The chemical problem at this site is mixed character in a small area. The target, a DUF3630 family protein from Thalassotalea, offers a face built mostly of strands, where an apolar patch with a tryptophan sits beside an arginine and is edged by many acidic side chains. A binder has to fill the greasy part, pair with the charges and avoid burying a polar group without a partner. Everything below, structures and outcomes alike, comes from computation, and no experiment stands behind it.

Target sequence: MKLTQINSHTVRLDLANQWDQEQALSLSQEILGKLGEHQVIETIAGADRFDCRFRFAEQDFVLHFEHYSESCWIEADDEFNELGIAPLLPVLIKR

Starting binder, a 65-residue minibinder: NLMADIARLIAEAARDIPEALAEAEKEGLSGKQKYQIVVIGLSKLARRITQAIERDEREQRERNQ

In silico complex, binder last:
């Protein structure tokens, strides 16, 4: 899995294999499993989107899937937090 | 006010998306990867606009009470 940091609050995940909408839940569980301790707060599933809000290291994030473009990205949920996506990067890169 | 917030959000996206594309070009990303970067930027803009509208509607309800 490769990462492309777009800005301080957003990182794009490059998933090696093609995926379809039915796989979004299992892929989300696989990605969040790399984080170790975390809390899933909310999941929202649509026809072409899957969003999973989670808390990690006392910060909130959203993992997004968009099926049409095959996009997968994580966004820091609090735009005023100075750390942004930085706490996730070492953990996601390591695995 | 709401219109000023929306204008600010659009201006930020209009700056941020081209910057991300320019960096992607320097890194040699594929056309598909660049398309994904645009989708992500536009999705973020849409989400922030929705949140601004919801905040404005809540504030108007509180003002009318």
């Amino acid at each position: 899995m490769k990462l492309t940091q777009i800005n301080s609050h957003t990182v794009r995940l490059d998933l090696a294999n093609q995926w379809d909408q039915e796989q979004a839940l299992s892929l989300s569980q696989e990605i969040l499993g790399k984080l170790g301790e975390h809390q899933v707060i909310e999941t929202i599933a649509g026809a072409d989107r899957f969003d999973c809000r989670f808390r990690f290291a006392e910060q909130d994030f959203v993992l997004h899937f968009e099926h049409y473009s095959e996009s997968c990205w994580i966004e820091a949920d609090d735009e005023f937090n100075e750390l942004g996506i930085a706490p996730l990067l070492p953990v996601l890169i390591k695995r | 006010n709401l219109m000023a917030d929306i204008a600010r959000l659009i201006a930020e996206a209009a700056r941020d998306i081209p910057e991300a594309l320019a960096e992607a070009e320097k890194e040699g990303l594929s056309g598909k990867q660049k398309y994904q970067i645009v989708v992500i930027g536009l999705s973020k803009l849409a989400r922030r606009i929705t949140q601004a509208i919801e905040r404005d509607e809540r504030e108007q309800r509180e003002r009318n009470q």

In the starting model, the binder's second helix does most of the work. Its Ile40 packs against the target's Ile6, Arg12 and Trp73, while Gln33, Gln36, Lys32, Arg47 and Arg48 make polar or charged contacts around that core. This design was the first incumbent.

### Trial 1: Lys32 to Gly and Ile37 to Glu

Both substitutions were on helix 2. The binder's Lys32 lay along the target's Glu70 and formed a salt bridge with it. Ile37 made only slight contact with the target's Ile6 and Arg12.

Predicted affinity fell by a large margin, and the incumbent stayed. The model gave no dependable placement for either new residue, so there were no new contacts to read. A likely reason is that glycine has no side chain to pair with Glu70, while glutamate puts a charge beside apolar Ile6. The trial cannot divide the blame.

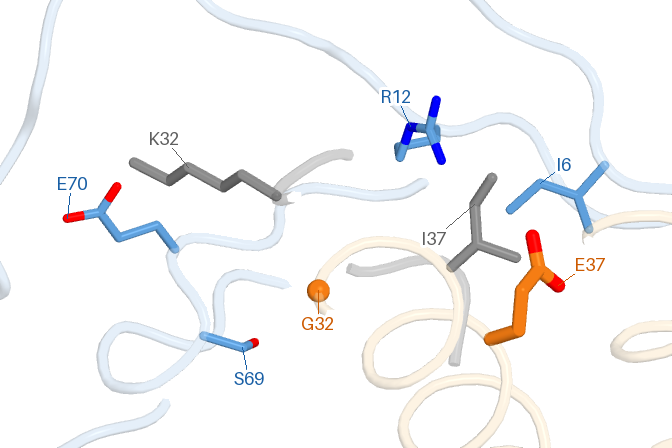
Close-up of Lys32 to Gly and Ile37 to Glu, with the old side chains in gray, the new ones in orange and the target's Ile6, Arg12, Ser69 and Glu70 in blue. These views use one predicted model apiece and draw its polar contacts as dashes; only those that persist from model to model count as bonds in the text.

### Trial 2: Gln36 to His

Gln36, in the middle of helix 2, hydrogen-bonded to the target's Arg12 and to the backbone of Ser69 and Glu70, and it packed against Ser71.

This single substitution is expected to reduce affinity greatly, so Gln36 was kept. His36 could not be placed with confidence. Histidine's ring has a different shape from glutamine's flexible amide, and it probably could not replace that set of hydrogen bonds.

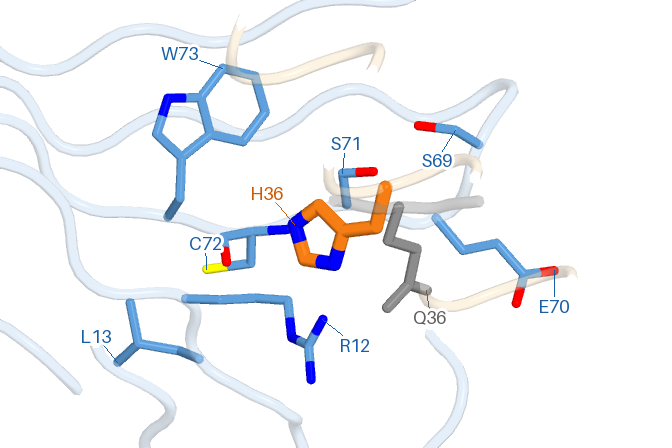
Close-up of Gln36 to His, with the target's Arg12, Ser69, Glu70 and Ser71 among the residues drawn.

### Trial 3: Tyr35 to Phe and Arg47 to Phe

Tyr35 packed on the target's Ser69. Arg47, three helical turns further along, held a salt bridge with the target's Asp77.

With both changes in place, predicted affinity fell clearly, though not as steeply as in the first two trials. The incumbent was retained. Neither phenylalanine had a reliable modelled position. Phe47 cannot pair with an acid, which may explain part of the loss; whether the missing tyrosine hydroxyl mattered is unresolved.

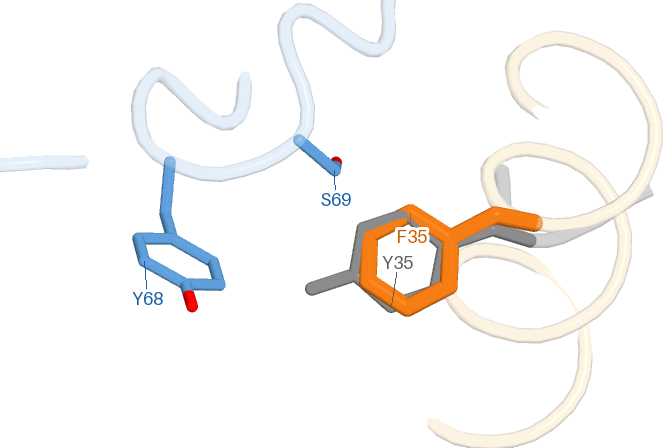
Close-up of Tyr35 to Phe, with the target's Tyr68 and Ser69.

### Trial 4: Leu29 to Tyr and Gln33 to Met

Leu29 sits in the loop before helix 2 and made slight contact with the target's Thr4. Gln33, near the start of that helix, packed on Arg12 and hydrogen-bonded to Asp14.

Predicted affinity was essentially unchanged, and the pair was not carried forward. Tyr29 now packed on Thr4, and Met33 still packed on Arg12 but lost the hydrogen bond to Asp14. The extra contact in the loop may have offset the lost polar one.

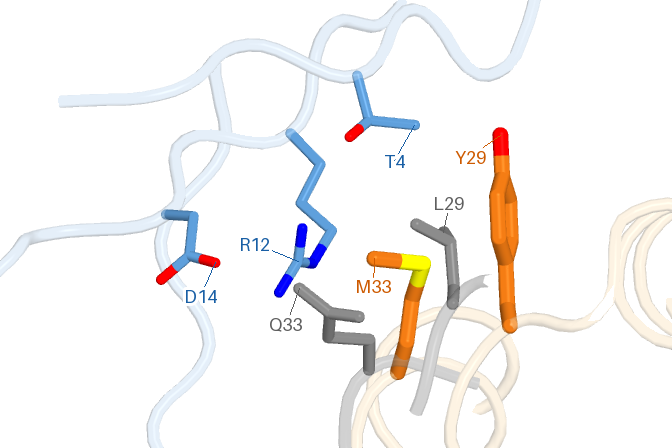
Close-up of Leu29 to Tyr and Gln33 to Met, with the target's Thr4, Arg12 and Asp14.

### Trial 5: Gln33 to Glu and Arg48 to Leu

Gln33 still had its packing on Arg12 and its hydrogen bond to Asp14. Arg48, further down helix 2, formed a salt bridge with the target's Glu79.

Together these substitutions are expected to enhance affinity, by a plain margin, and both passed into a new incumbent. Glu33 formed salt bridges with the target's Lys2 and Arg12 and kept its packing on Arg12, though it also sat close to Asp14, a like charge. Leu48 had no steady contact with the target. The new charge pairs at position 33 fit the gain, but the effect of Leu48 was not isolated.

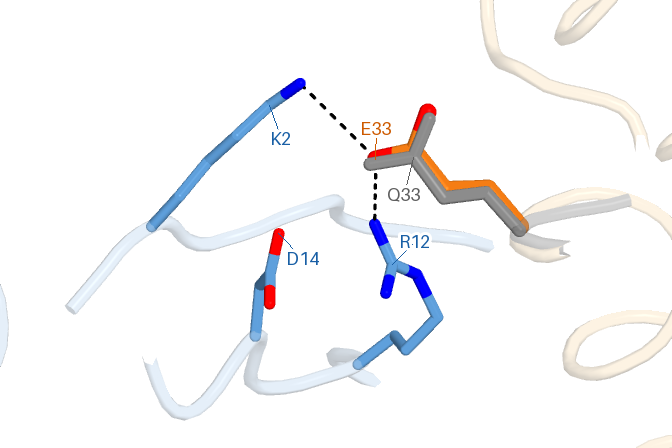
Close-up of Gln33 to Glu, with the target's Lys2, Arg12 and Asp14.

### Trial 6: Ile40 to Leu

Ile40 lies at the center of the helix 2 contact, packed against the target's Ile6, Arg12 and Trp73. Leucine has the same number of atoms but branches at a different point.

Even so, predicted affinity fell sharply, and Ile40 remained. Leu40 had no trustworthy placement. Since size and polarity barely change, the likeliest cause is side-chain shape in a tightly packed spot.

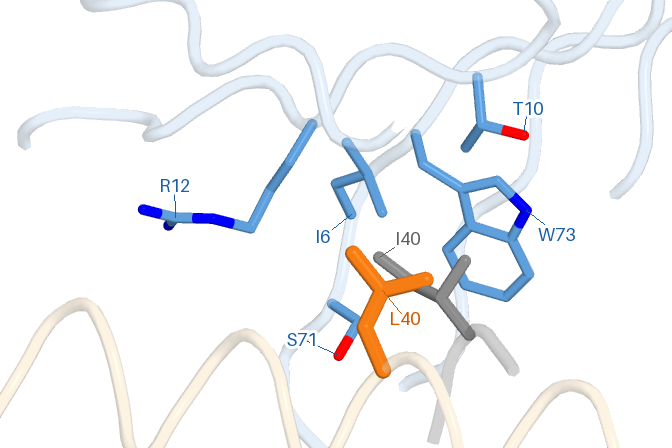
Close-up of Ile40 to Leu, with the target's Ile6, Thr10, Arg12, Ser71 and Trp73.

### Trial 7: Glu33 to Tyr and Ile37 to Phe

In the incumbent, Glu33 paired with Lys2 and Arg12 and packed on Arg12, with Asp14 close by. Ile37, one turn later, packed on the target's Ile6.

The pair is expected to reduce affinity by a large amount, so neither change was kept. The model was unsure where both rings belonged. Tyr33 gives up the negative charge that paired with Lys2 and Arg12, and two larger side chains on neighboring turns may also be hard to fit. Their separate effects are unknown.

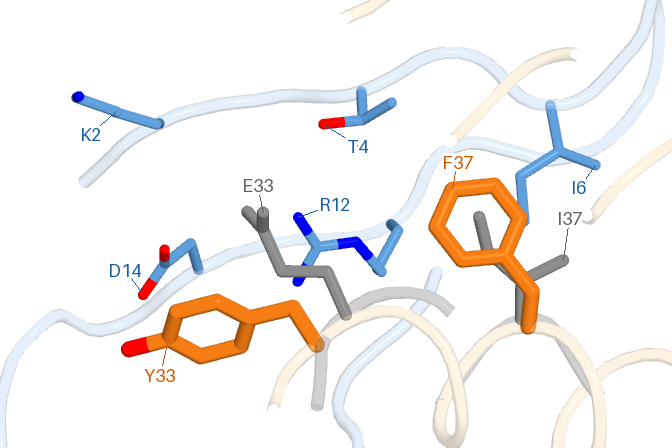
Close-up of Glu33 to Tyr and Ile37 to Phe, with the target's Lys2, Thr4, Ile6, Arg12 and Asp14.

### Trial 8: Glu33 to His

Here position 33 was tested alone. Glu33 had the same contacts as before: salt bridges with Lys2 and Arg12, and packing on Arg12.

A large drop in predicted affinity followed, and Glu33 stayed in the incumbent. No settled position emerged for His33. Histidine lacks glutamate's negative charge and so cannot form the same pairs with two basic residues.

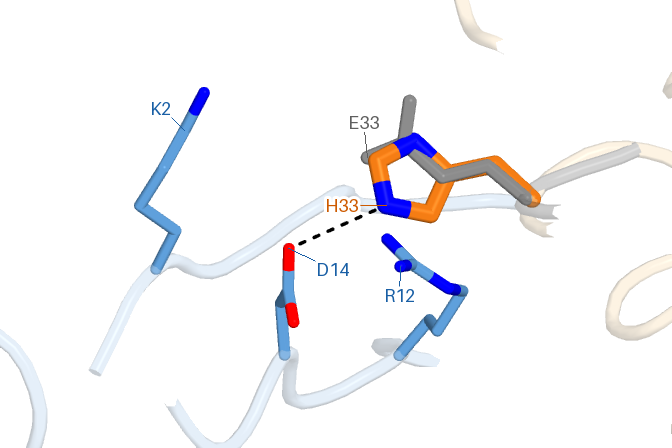
Close-up of Glu33 to His, with the target's Lys2, Arg12 and Asp14.

### Trial 9: Leu29 to Asp and Tyr35 to Gly

Leu29, in the loop, lightly touched the target's Lys2 and Thr4. Tyr35 packed on Ser69.

Predicted affinity fell plainly, and the incumbent did not change. Neither Asp29 nor Gly35 kept a steady contact with the target. Elsewhere, Val39 gained packing on Glu66, but Glu33 lost its salt bridge with Lys2 and Ile37 its packing on Ile6. Removing the whole Tyr35 side chain probably contributed, though Asp29 changed at the same time.

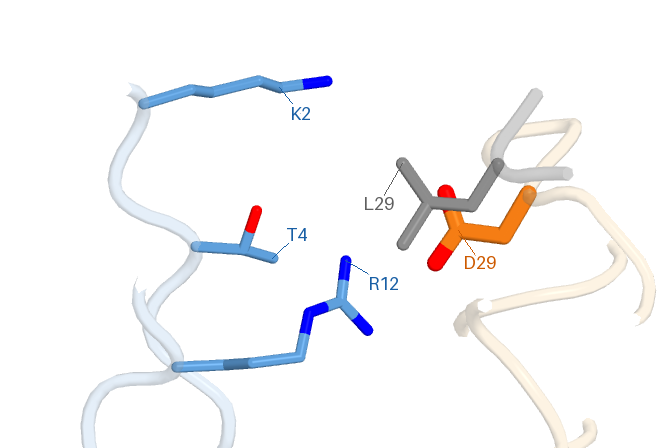
Close-up of Leu29 to Asp, with the target's Lys2, Thr4 and Arg12.

### Trial 10: Glu33 to Trp

Position 33 was again changed alone, with Glu33 still paired to Lys2 and Arg12. Tryptophan offers a large aromatic surface in place of a charge.

It is expected to reduce affinity severely, and Glu33 was retained. Trp33 was left without a convincing position. The lost charge and the added bulk are both plausible causes. Met33, also uncharged but flexible, had been tolerated in the earlier Gln33 background, so charge loss alone may not account for the size of the drop.

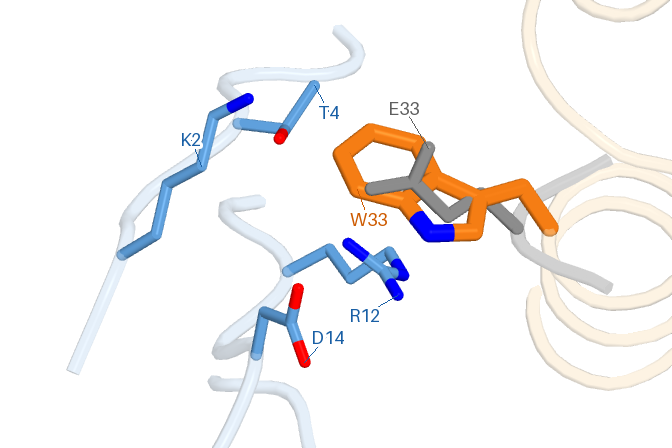
Close-up of Glu33 to Trp, with the target's Lys2, Thr4, Arg12 and Asp14.

### Trial 11: Leu29 to Ala and Ile40 to Leu

Leu29 made its light contacts with Lys2 and Thr4, while Ile40 packed on Ile6, Arg12 and Trp73.

Predicted affinity fell by a wide margin, leaving the incumbent as it was. Neither new side chain was placed reliably. Ile40 to Leu had already caused a large loss alone, so it could account for this one; the trial says little about Ala29.

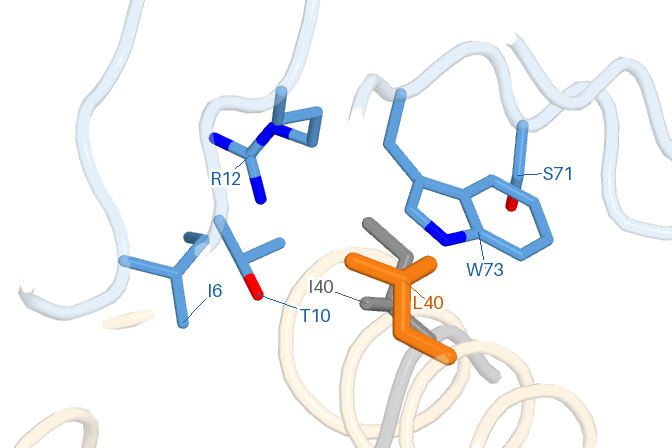
Close-up of Ile40 to Leu, with the target's Ile6, Thr10, Arg12, Ser71 and Trp73.

### Trial 12: Tyr35 to Leu and Gln36 to Tyr

Tyr35 packed on Ser69. Its neighbor Gln36 hydrogen-bonded to Arg12 and to the backbone of Ser69 and Glu70, and packed on Ser71.

The outcome was a large predicted loss of affinity, and both original residues stayed. The model offered no firm position for Leu35 or Tyr36. Tyrosine is bulkier than glutamine and has no amide, so the hydrogen bonds made by Gln36 were probably lost. The share due to Leu35 cannot be separated.

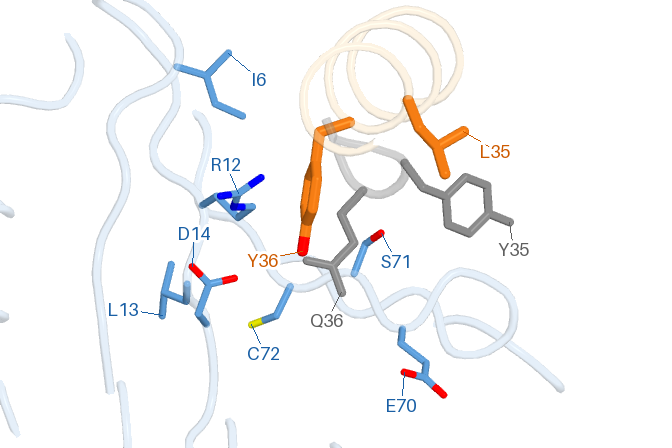
Close-up of Tyr35 to Leu and Gln36 to Tyr, with the target's Arg12, Glu70 and Ser71 among the residues drawn.

### Trial 13: Lys44 to Ser and Arg47 to Ala

Lys44 made slight contact with the target's Glu75. Arg47, one turn later, held a salt bridge with that same glutamate.

Predicted affinity rose plainly, and both substitutions entered the new incumbent. Ser44 hydrogen-bonded to Glu75, while Ala47 only grazed it. Asp16 and Ala20 on helix 1 gained packing on Asn7 and Ile6, and Ile40 added Ser71, but Glu33 lost its salt bridge with Lys2. The broader packing may outweigh the lost charge pairs, though the contacts do not settle the matter.

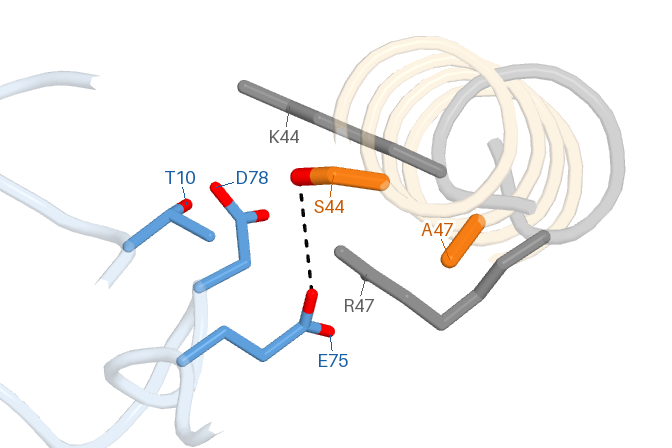
Close-up of Lys44 to Ser and Arg47 to Ala, with the target's Thr10, Glu75 and Asp78.

### Trial 14: Ala47 to Arg

Ala47 merely brushed Glu75. This substitution returned the starting residue to position 47, now with Ser44 one turn before it.

Predicted affinity rose by a large margin, and Arg47 was carried forward. It packed on and formed salt bridges with Glu75 and Asp77, and hydrogen-bonded to the backbone of Ala76 and Asp77. Arg8 gained a salt bridge with Glu79, Arg55 exchanged Asp78 for Glu79, and Gln51 gained a hydrogen bond to the backbone of Asp77. Gln36 lost its packing on Ser71, and Leu48 its packing on Asp78. A long, positively charged side chain suits this acidic edge, which likely explains much of the rise.

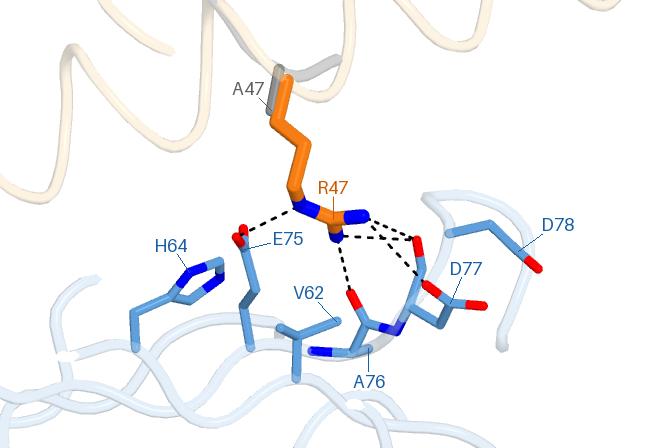
Close-up of Ala47 to Arg, with the target's Val62, His64, Glu75, Ala76, Asp77 and Asp78.

### Trial 15: Asp16 to Ser and Glu33 to Asp

Asp16, on helix 1, hydrogen-bonded to and packed on the target's Asn7. Glu33 packed on Arg12 and formed a salt bridge with it, near Asp14.

The two changes are expected to reduce affinity greatly, and neither was kept. Ser16 made only light contact with Ile6 and Asn7. Asp33 retained the packing and salt bridge with Arg12, as well as the nearby like charge. Gln36, Ile37 and Ser44 gained contacts with Ser71, Thr4 and Thr10. Losing the Asn7 hydrogen bond may have hurt, but the contacts do not explain so large a fall.

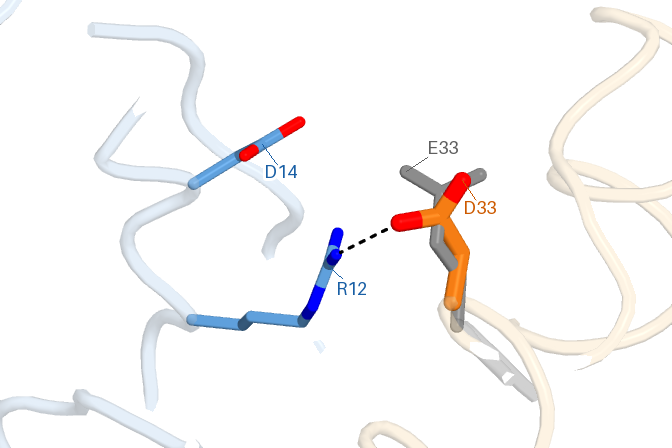
Close-up of Glu33 to Asp, with the target's Arg12 and Asp14.

### Trial 16: Ser44 to Met and Ala46 to Gly

Ser44 hydrogen-bonded to Glu75. Ala46, also on helix 2, had no steady contact with the target.

Predicted affinity dropped heavily, so the incumbent stood. Met44 packed on Trp73 and Glu75, and Gly46 still had no steady contact. Ile37 gained packing on Thr4 and Arg47 on His64, but Arg8 lost its salt bridge with Glu79, and Arg47 lost its hydrogen bonds to the backbone of Ala76 and Asp77. The lost polar contacts fit the decline. Glycine can also loosen a helix, so the two effects remain mixed.

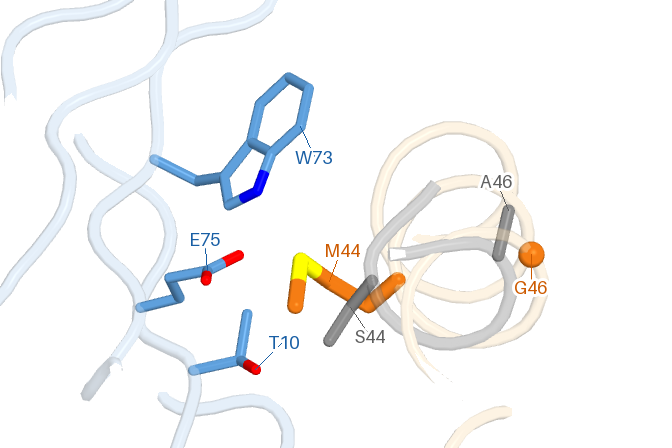
Close-up of Ser44 to Met and Ala46 to Gly, with the target's Thr10, Trp73 and Glu75.

### The final design

The best design overall was the one that emerged from trial 14, with a predicted affinity far above that of the start. It differs from the starting binder at three positions: Glu33, Ser44 and Leu48.

Final binder: NLMADIARLIAEAARDIPEALAEAEKEGLSGKEKYQIVVIGLSSLARLITQAIERDEREQRERNQ

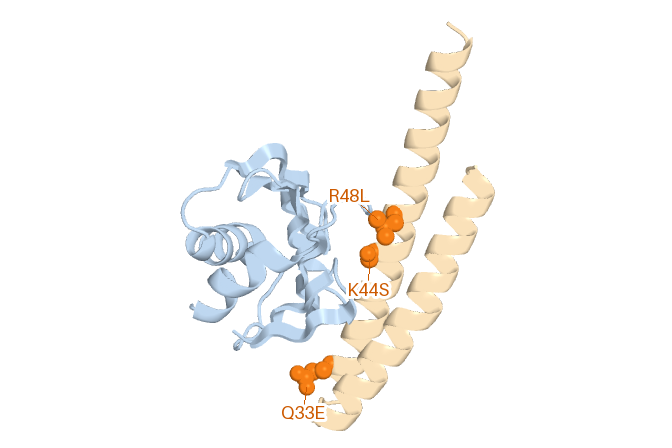
The whole final complex, with the target in pale blue, the binder in pale orange and the side chains that differ from the start as orange spheres.

### What this target wants from a binder

The predictions favor a helix with a compact apolar center. At position 40, isoleucine packs on Ile6, Arg12, Ser71 and Trp73, and even leucine was disfavored. Position 37 also appears to prefer isoleucine over glutamate or phenylalanine, though both were tested alongside other changes.

Around that center, specific polar side chains matter. Position 36 favors glutamine, which reaches Arg12 and the backbone of Ser69 and Glu70. Position 33 favors glutamate facing Arg12; rings there were costly, and aspartate did poorly in a pair despite keeping its salt bridge. Tyrosine at 35 looks worth keeping, but it was never varied alone.

At the acidic edge, position 47 wants a long positive side chain for Glu75 and Asp77, and arginine clearly beat alanine once Ser44 was present. Ser44 has good support too: the incumbent of trial 5 and the final design differ only by Lys44 to Ser, and two predicted rises separate them. More positive charge is therefore not always better near these acids. The merit of Leu48 is still unproven, as is the need for Lys32 opposite Glu70 and Asp16 opposite Asn7.

What to avoid, on these predictions, is reshaping the Ile40 contact, putting rings at 33 or 36, or trading the polar contacts around Glu75 and Asp77 for greasy bulk.